Eighteen-Strand Pairing and Greasy Patches: A Binder for a Flavin Reductase(Please discard the title line above, which is wrong; the document starts below.)

A Minibinder for a Strand and Its Loops on a Flavin Reductase

A protein surface that offers a strand asks two things of a binder at once: backbone that pairs with the strand, and side chains that suit whatever projects from it. The target here is a flavin reductase from an Acidobacteriota bacterium, and the binder is a 92-residue minibinder. Both the structures and the outcomes below are computed, not measured: they are what a structure prediction model expects, and real binding may differ.

Target sequence: MDEDARRKVLRQVPYGMYVMTAIEEGAPAASTLTWLSQCSFHPPLVMIGIQTNSLMHAAVEKSGAVAVNFLAADQKEIAERFFKPPKVEDRKLHGLSFEPGPVTGAPLLVDLPAWLETRVVEKVKRGDHEVFVCEVAPFRLRAAPPRRDAVELRRLI

Starting design: SYEVSATLDDDGMEITARNKDTGEESVARLRAESLTPDILELLFNPPVLLILVDEDGNEEEITVHLKIVSGNRAVATTEDGDEVEVVVTVDS

Predicted starting complex, target first:
Amino acid sequence: MDEDARRKVLRQVPYGMYVMTAIEEGAPAASTLTWLSQCSFHPPLVMIGIQTNSLMHAAVEKSGAVAVNFLAADQKEIAERFFKPPKVEDRKLHGLSFEPGPVTGAPLLVDLPAWLETRVVEKVKRGDHEVFVCEVAPFRLRAAPPRRDAVELRRLI
Amino acid sequence: SYEVSATLDDDGMEITARNKDTGEESVARLRAESLTPDILELLFNPPVLLILVDEDGNEEEITVHLKIVSGNRAVATTEDGDEVEVVVTVDS
Repeated sequence: MDEDARRKVLRQVPYGMYVMTAIEEGAPAASTLTWLSQCSFHPPLVMIGIQTNSLMHAAVEKSGAVAVNFLAADQKEIAERFFKPPKVEDRKLHGLSFEPGPVTGAPLLVDLPAWLETRVVEKVKRGDHEVFVCEVAPFRLRAAPPRRDAVELRRLI
Repeated sequence: SYEVSATLDDDGMEITARNKDTGEESVARLRAESLTPDILELLFNPPVLLILVDEDGNEEEITVHLKIVSGNRAVATTEDGDEVEVVVTVDS
């Protein structure tokens, strides 16, 4: 198959967009994630493809845990920041605060609305990405009061 | 106790929980690019943990189970067994 034709076919596979986070011995890693798919209902498992020559791969390989962070409707640009691996600056990753997840310890980007913590239970390495099979903890969503600036001010008399 | 609703459209999903005693609402919004069929399946099979933040910044976590009743309708059941009908509009 010619390489251009192969690329066109494979790009038609629909994937979501998320930010994945992991931590290795106190050093957090974060990267945009697209190669996520469900592979089991019971137990609930997902497959995550991670580039083998990346900081994220090293962190997930060693820690056995990775969190998937979900974007709010108005946060598309946030995923684009994580195309480049961040360094920790001012205790943040690309300007986002993080805290250890209560299930796995993997960092959660606490300004994002939802998280999926996972533990690695199996892995397959054959190409330039390793596939991690991960058991998922319950999906977590943070719901907060509606923002005040979206509400019209009451008229004063 | 809580009344939980959800809407899903081309822009994403909005989940609203209303405290029936106080009338206070908490809202979570998810971007559509993250809501693949696989992620939606995770939302509707295993329990979901809603972290509800009030106006004072206090957090309460409730466990809900979402089940599809028909193509655009779902119900949420809390740990206490309360059932709340949720209308989910799916635009694939």

The target strand running through Phe139, Arg140, Leu141 and Arg142 mixes greasy and positively charged side chains. Nearby lie a nonpolar patch around Tyr18 and Phe70, a polar stretch at Ser37 and Gln38, and a loop with Pro146 and Arg148. In the starting design, the binder's Leu49 and Ile51 paired with the target strand through their backbones, while its Glu59 and Glu61 formed salt bridges with Arg142 and Arg140.

The first step combined two swaps, E33R and L52M. The binder's Glu33, in a loop, only grazed the target's Gly16 and Met17, and Leu52, in strand 4, lightly touched Ala143. Together the swaps were expected to hurt badly, so the starting design remained the incumbent. The model gave no dependable placement for the variant, so its new contacts cannot be described. One possible reason is that Arg33 brought positive charge toward a surface that already holds the target's Lys76.

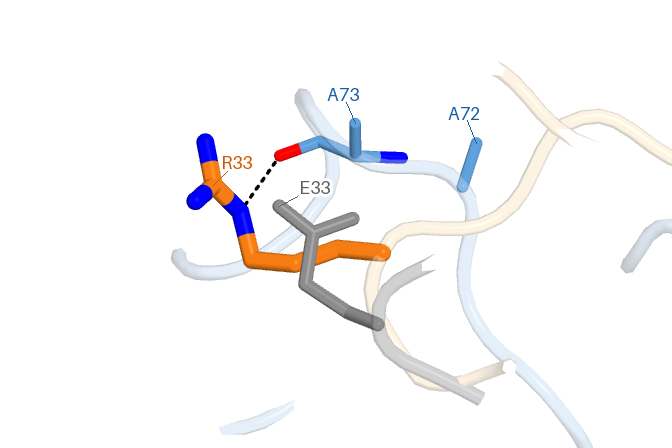
Close-up of E33R near the target's Ala72 and Ala73, with the old side chain gray, the new one orange and the target's residues blue. These views use one predicted model apiece and draw its polar contacts as dashes; some don't hold up in repeat predictions, and the text doesn't count them.

The next step paired L30Y with E59I. Leu30, in strand 3 of the binder, packed against the target's Pro113, Phe139 and Leu141, and Glu59, in strand 5, held its salt bridge with Arg142. Predicted affinity was much lower, and the incumbent stayed. Again the new pose was too uncertain to read. Ile59 has no charge to offer Arg142, which may be part of the cost.

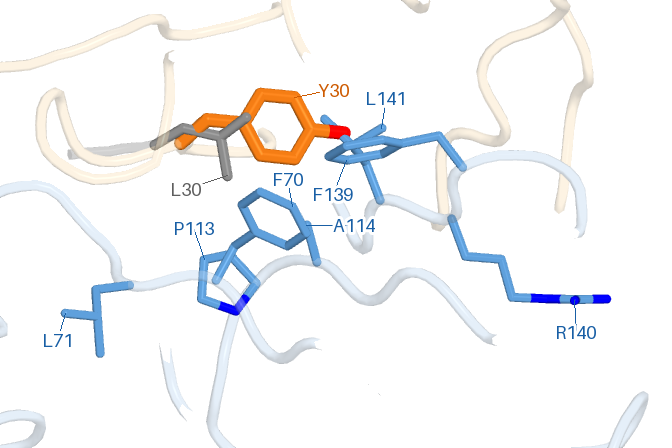
Close-up of L30Y, laid onto the earlier design's pose, with the target's Phe139, Leu141 and neighboring residues.

E33N and D38Y came next. Glu33 still grazed Gly16 and Met17, while Asp38, in helix 1, hydrogen-bonded to the target's Ser37 and packed on its Gln38. The pair was computed to be unfavorable, and neither swap was kept. No reliable contacts emerged for the variant. Tyr38 would have put a bulky aromatic ring where a small acid had met two polar residues, a plausible source of trouble.

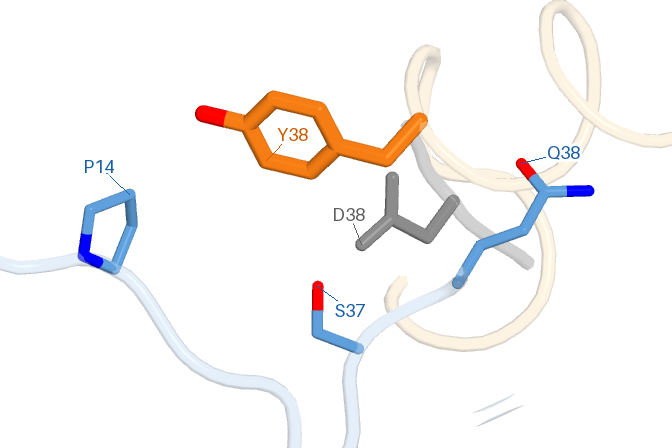
Close-up of D38Y, laid onto the earlier design's pose, with the target's Pro14, Ser37 and Gln38.

The following step made S26Q and R31P, both in strand 3. Ser26 packed on the target's Ala143 and Ala144. Arg31 shared a backbone-to-backbone hydrogen bond with Leu71, used its side chain to bond the backbone of Ala73, and packed along Leu71, Ala72, Ala73 and Lys76. The modelled interaction got far stronger, and both swaps entered the new incumbent. Gln26 now packed on Pro146, as did the binder's Glu24, and Pro31 rested on Ala72 and Ala73. The contacts do not explain so large a gain, since Arg31 had made more of them than Pro31 did.

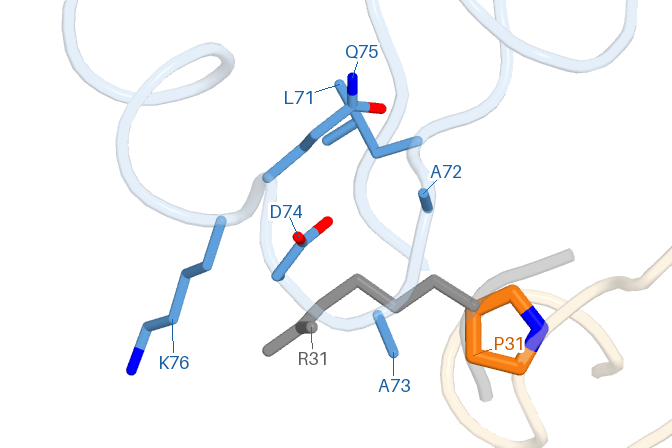
Close-up of R31P with the target's Leu71, Ala72, Ala73 and Lys76 among the residues drawn.

P46K and I51K were then tried on this incumbent. Pro46, in a loop, packed on the target's Pro44 and Pro138. Ile51, in strand 4, packed on Arg140, Leu141 and Arg142 and paired by backbone with Leu141 and Ala143. The variant was expected to be a far weaker binder and was dropped. Its pose could not be trusted, but a lysine at 51 would probably be repelled by the two arginines.

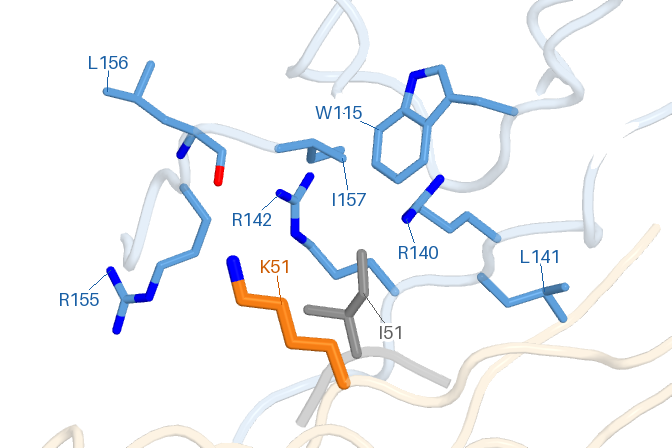
Close-up of I51K, laid onto the earlier design's pose, with the target's Arg140, Leu141 and Arg142 among the residues drawn.

In the next step, N45Y was joined by G57A. Asn45, in helix 1, used its side chain to hydrogen-bond the backbone of the target's Phe41, and also bonded to His42; Gly57, in strand 5, had no steady contact. Predicted affinity was essentially unchanged, and the incumbent was retained. Tyr45 packed on His42 and Pro44, while Ala57 still touched nothing steadily. Aromatic packing may have made up for the lost hydrogen bonds.

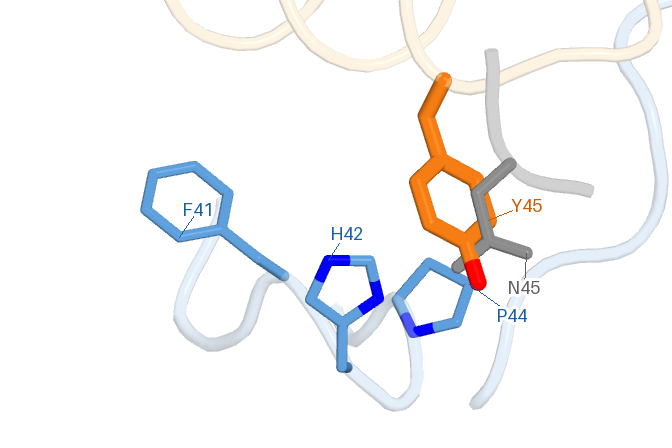
Close-up of N45Y with the target's Phe41, His42 and Pro44.

L30F and L50I followed. Leu30 now packed on the target's Phe139 and Leu141, and Leu50, in strand 4, also packed on Leu141. The two swaps together were computed to be highly unfavorable, leaving the incumbent in place. No new contacts could be read with confidence. Both replacements are nonpolar, so a change of size or shape is a likelier culprit than polarity.

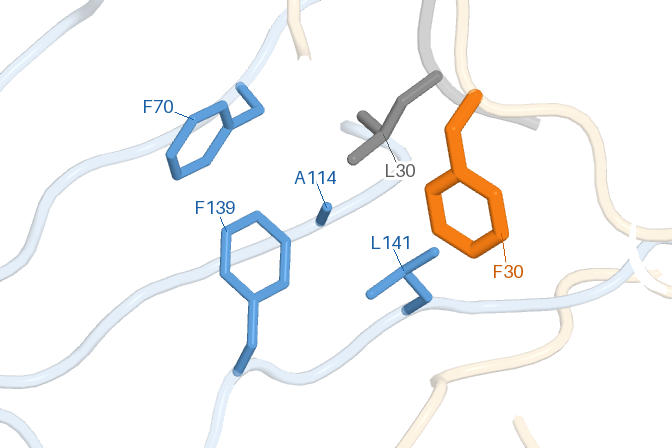
Close-up of L30F, laid onto the earlier design's pose, with the target's Phe70, Ala114, Phe139 and Leu141.

Another step changed P31V and E61W. Pro31 packed on the target's Ala72 and Ala73, and Glu61, in strand 5, formed its salt bridge with Arg140. The modelled interaction became much weaker, and the incumbent held. The variant's placement was unclear. Trp61 could not replace the lost negative charge opposite Arg140, which may have mattered.

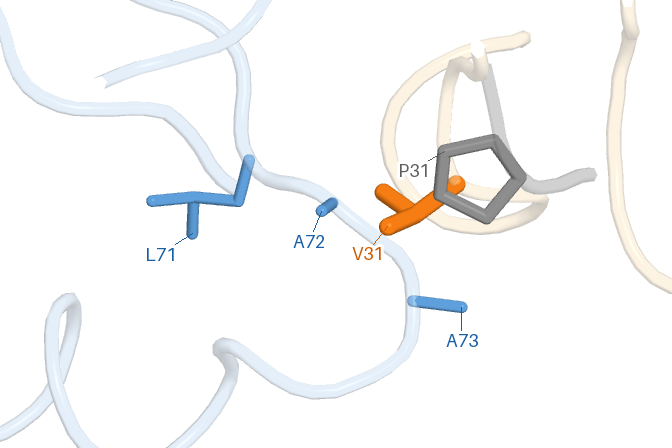
Close-up of P31V with the target's Leu71, Ala72 and Ala73.

P31E came with L52S. Pro31 had the same two alanines beneath it, and Leu52 made only slight contact with Ala143. This pair, too, was expected to hurt greatly, and it was not carried forward. The model offered no firm pose. Glu31 would have set a charge against small nonpolar residues, a possible reason for the loss.

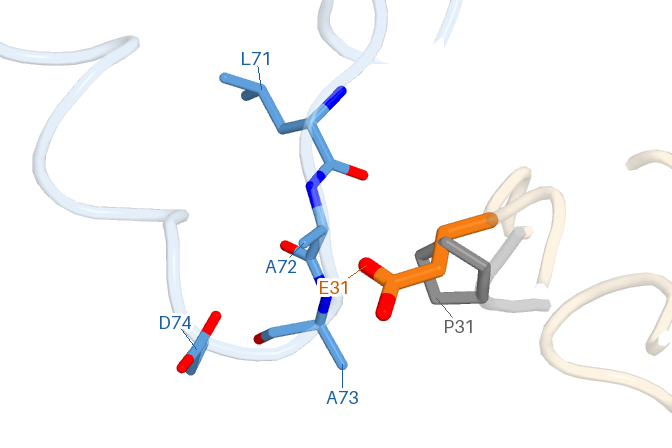
Close-up of P31E, laid onto the earlier design's pose, with the target's Leu71, Ala72, Ala73 and Asp74.

I15Y and E33D were tested next. Ile15, in strand 2, brushed the target's Leu141, and Glu33 brushed Gly16. The variant was expected to bind about as well as the incumbent, which was kept. Tyr15 packed on Leu141, and Asp33 formed a salt bridge with Lys76, but the binder's Leu50 lost its packing on Leu141. That loss may have offset the gains.

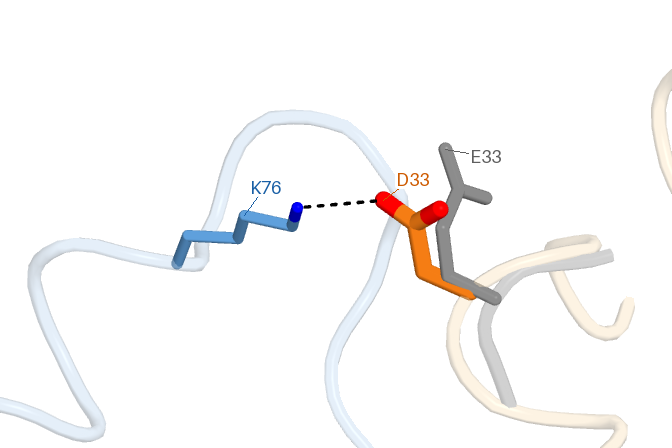
Close-up of E33D with the target's Lys76.

Q26N and A28P then altered strand 3. Gln26 packed on the target's Pro146, and Ala28 on Leu141 and Ala143. Predicted affinity dropped sharply, and both swaps were discarded. Their new contacts remained unresolved. Asn is shorter than Gln and may have covered Pro146 less well, though the proline swap could equally be to blame.

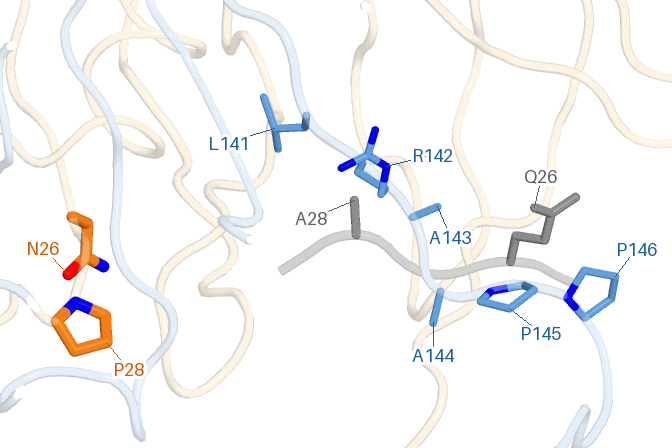
Close-up of Q26N and A28P, laid onto the earlier design's pose, with the target's Leu141, Ala143 and Pro146 among the residues drawn.

The next step made D38N and E41S in helix 1. Asp38 packed on the target's Ser37 and Gln38 and hydrogen-bonded to the backbone of Gln38; Glu41 packed on Gln38 and Phe41. The swaps were expected to help, and both were carried forward in a new incumbent. Asn38 bonded through its side chain to the backbone of Leu36 and paired by backbone with Gln38. Ser41 hydrogen-bonded to Gln38 and still packed on Phe41. Small, uncharged polar groups may suit this polar stretch better than acids. Elsewhere, the binder's Glu24 gained a salt bridge with Arg148.

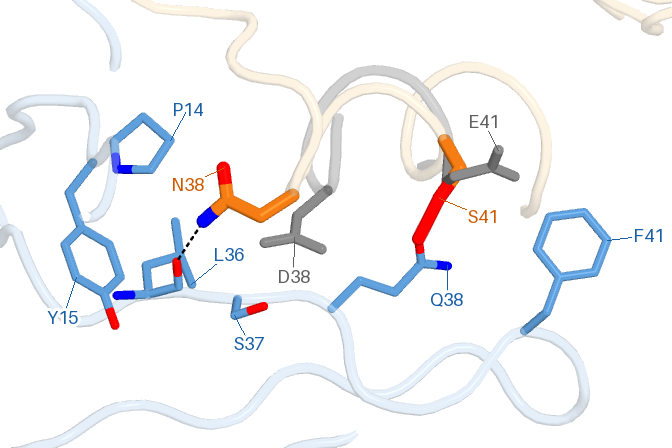
Close-up of D38N and E41S with the target's Leu36, Ser37, Gln38 and Phe41 among the residues drawn.

S34M was then combined with I68L. Ser34, in a loop, made a hydrogen bond from its backbone to the target's Tyr18, and Ile68, in strand 5, had no steady contact. The variant was expected to be a weaker binder, so the incumbent stayed. Met34 kept the bond and packed on Tyr18, Phe70 and Leu71, which looks helpful. Losses elsewhere, including the Glu24 salt bridge with Arg148, may account for the result.

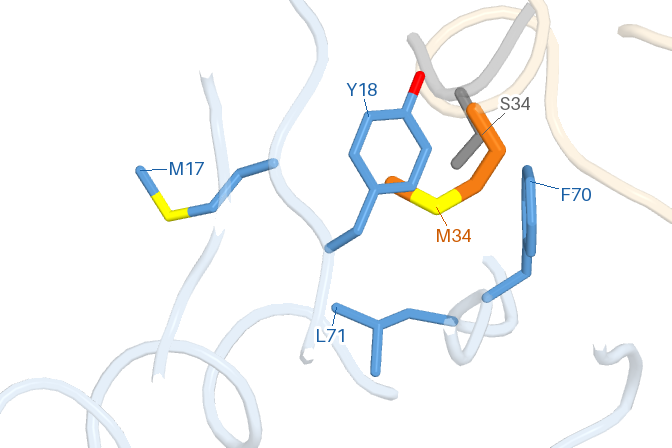
Close-up of S34M, made alongside I68L, with the target's Met17, Tyr18, Phe70 and Leu71.

S34M returned in the following step, this time with P46T. Ser34 had its backbone bond to Tyr18, and Pro46 packed on the target's Pro44 and Pro138. The modelled interaction got stronger, and both swaps joined the incumbent. Met34 again covered Tyr18, Phe70 and Leu71, Thr46 kept only light contacts, and the binder's Thr36 gained a hydrogen bond to Tyr18. Met's nonpolar surface may help here, but since it made the same contacts in the previous step, the accompanying swap clearly matters.

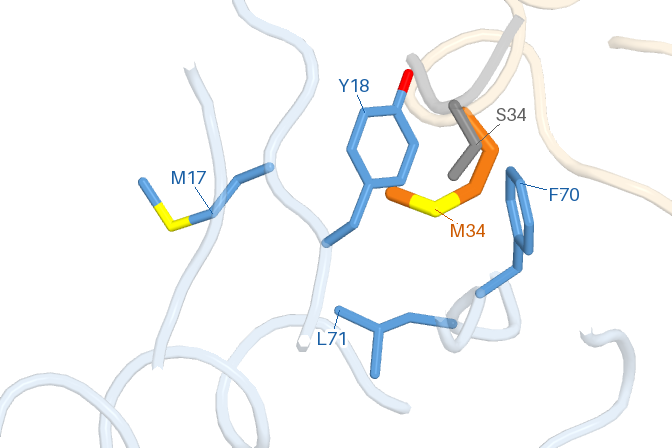
Close-up of S34M, made alongside P46T, with the target's Met17, Tyr18, Phe70 and Leu71.

E24R and D91S came next. Glu24, in strand 3, packed on the target's Pro146 and formed a salt bridge with Arg148; Asp91, in a loop, had no steady contact. Together they were computed to be unfavorable, and neither was kept. Arg24 still packed on Pro146, but the salt bridge was gone, along with contacts to Arg154 from the binder's Gly57 and Asn58. Like charges at Arg24 and Arg148 probably contributed.

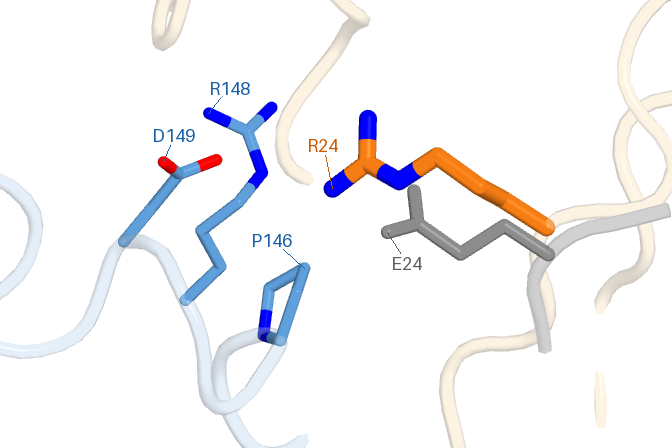
Close-up of E24R with the target's Pro146, Arg148 and Asp149.

A further step tried M34V and I51S. Met34 packed on the target's Tyr18, Phe70 and Leu71, and Ile51 on Arg140, Leu141 and Arg142. Predicted affinity was lower, and the incumbent was unchanged. Val34 lost Leu71, while Ser51 kept its backbone pairing but packed only on Arg142. The smaller nonpolar surface at both positions is a reasonable explanation.

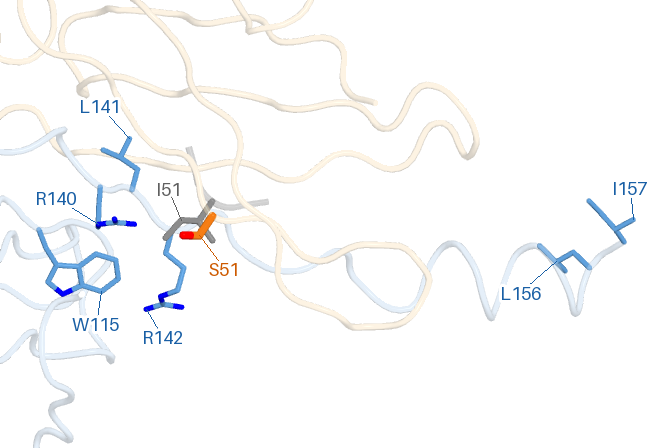
Close-up of I51S with the target's Arg140, Leu141 and Arg142 among the residues drawn.

P31T was paired with D56L. Pro31 now packed on the target's Leu71, Ala72 and Ala73, and Asp56, in a loop, made a backbone hydrogen bond to Arg154. The swaps were expected to hurt, and the incumbent remained. Thr31 reached only Ala73, Leu56 had no steady contact, and Met34 lost its hold on Tyr18 and Leu71. Reduced nonpolar contact may explain the setback.

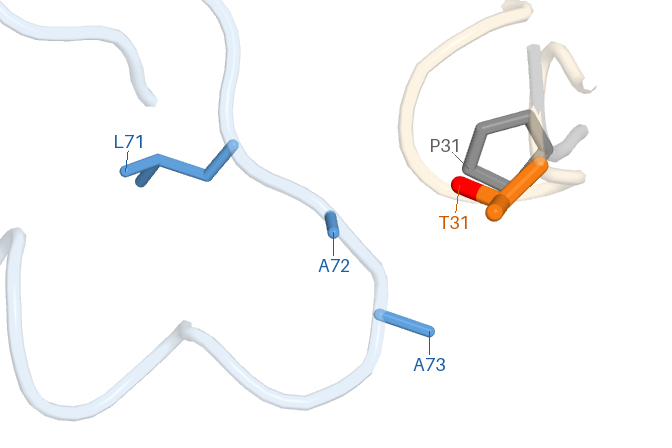
Close-up of P31T with the target's Leu71, Ala72 and Ala73.

Q26V and N58A were also tried together. Gln26 packed on the target's Pro146, and Asn58, in strand 5, on Arg154. The modelled interaction got weaker, and neither swap was adopted. Val26 packed on Ala143, Ala144 and Pro145, but Ala58 touched nothing steadily, and Glu24 lost both Pro146 and its salt bridge with Arg148. That lost charge pairing may have outweighed Val26's new nonpolar contacts.

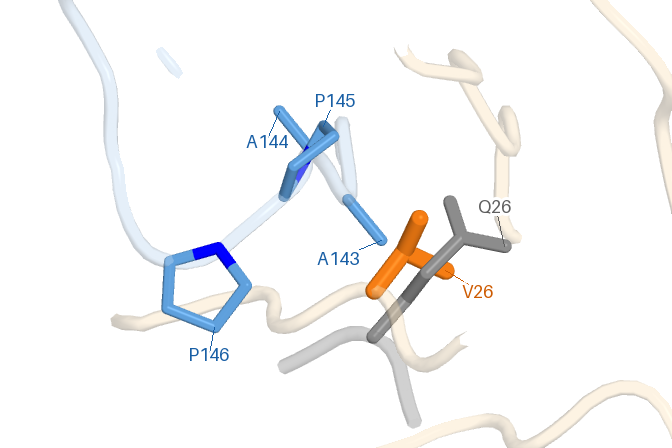
Close-up of Q26V with the target's Ala143, Ala144, Pro145 and Pro146.

The best design overall was therefore the incumbent set by S34M with P46T, which also carried S26Q, R31P, D38N and E41S. It is expected to be a far stronger binder than the starting design.

Final design: SYEVSATLDDDGMEITARNKDTGEEQVARLPAEMLTPNILSLLFNTPVLLILVDEDGNEEEITVHLKIVSGNRAVATTEDGDEVEVVVTVDS

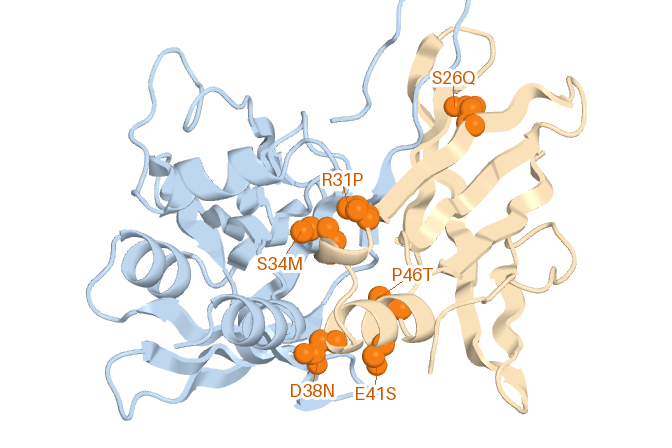
The whole final complex, with the target pale blue, the binder pale orange and the side chains that differ from the start shown as orange spheres.

The predictions favor a binder that pairs its strand 4 with the target strand from Phe139 to Ala143 and keeps nonpolar side chains over it. Leu30, Leu50 and Ile51 fill that role; every step that changed them was unfavorable, although each included another swap. Lysine at 51, beside Arg140 and Arg142, looks especially risky. Acids at 24, 59 and 61 suit the target's Arg148, Arg142 and Arg140, and replacing them is best avoided, with the same caution about paired swaps.

At 38 and 41, small uncharged polar residues are favored near Ser37 and Gln38, and a bulky ring at 38 is not. Position 31 favors Pro beside Leu71, Ala72 and Ala73: Val, Glu and Thr all came with weaker predictions, for reasons the contacts only partly show. Gln at 26 is favored near Pro146 over Asn or Val, again without a test of its own. Met at 34 offers nonpolar cover for Tyr18, Phe70 and Leu71, but its benefit depended on what changed with it. More contact at one position is not enough if the swaps cost contacts elsewhere.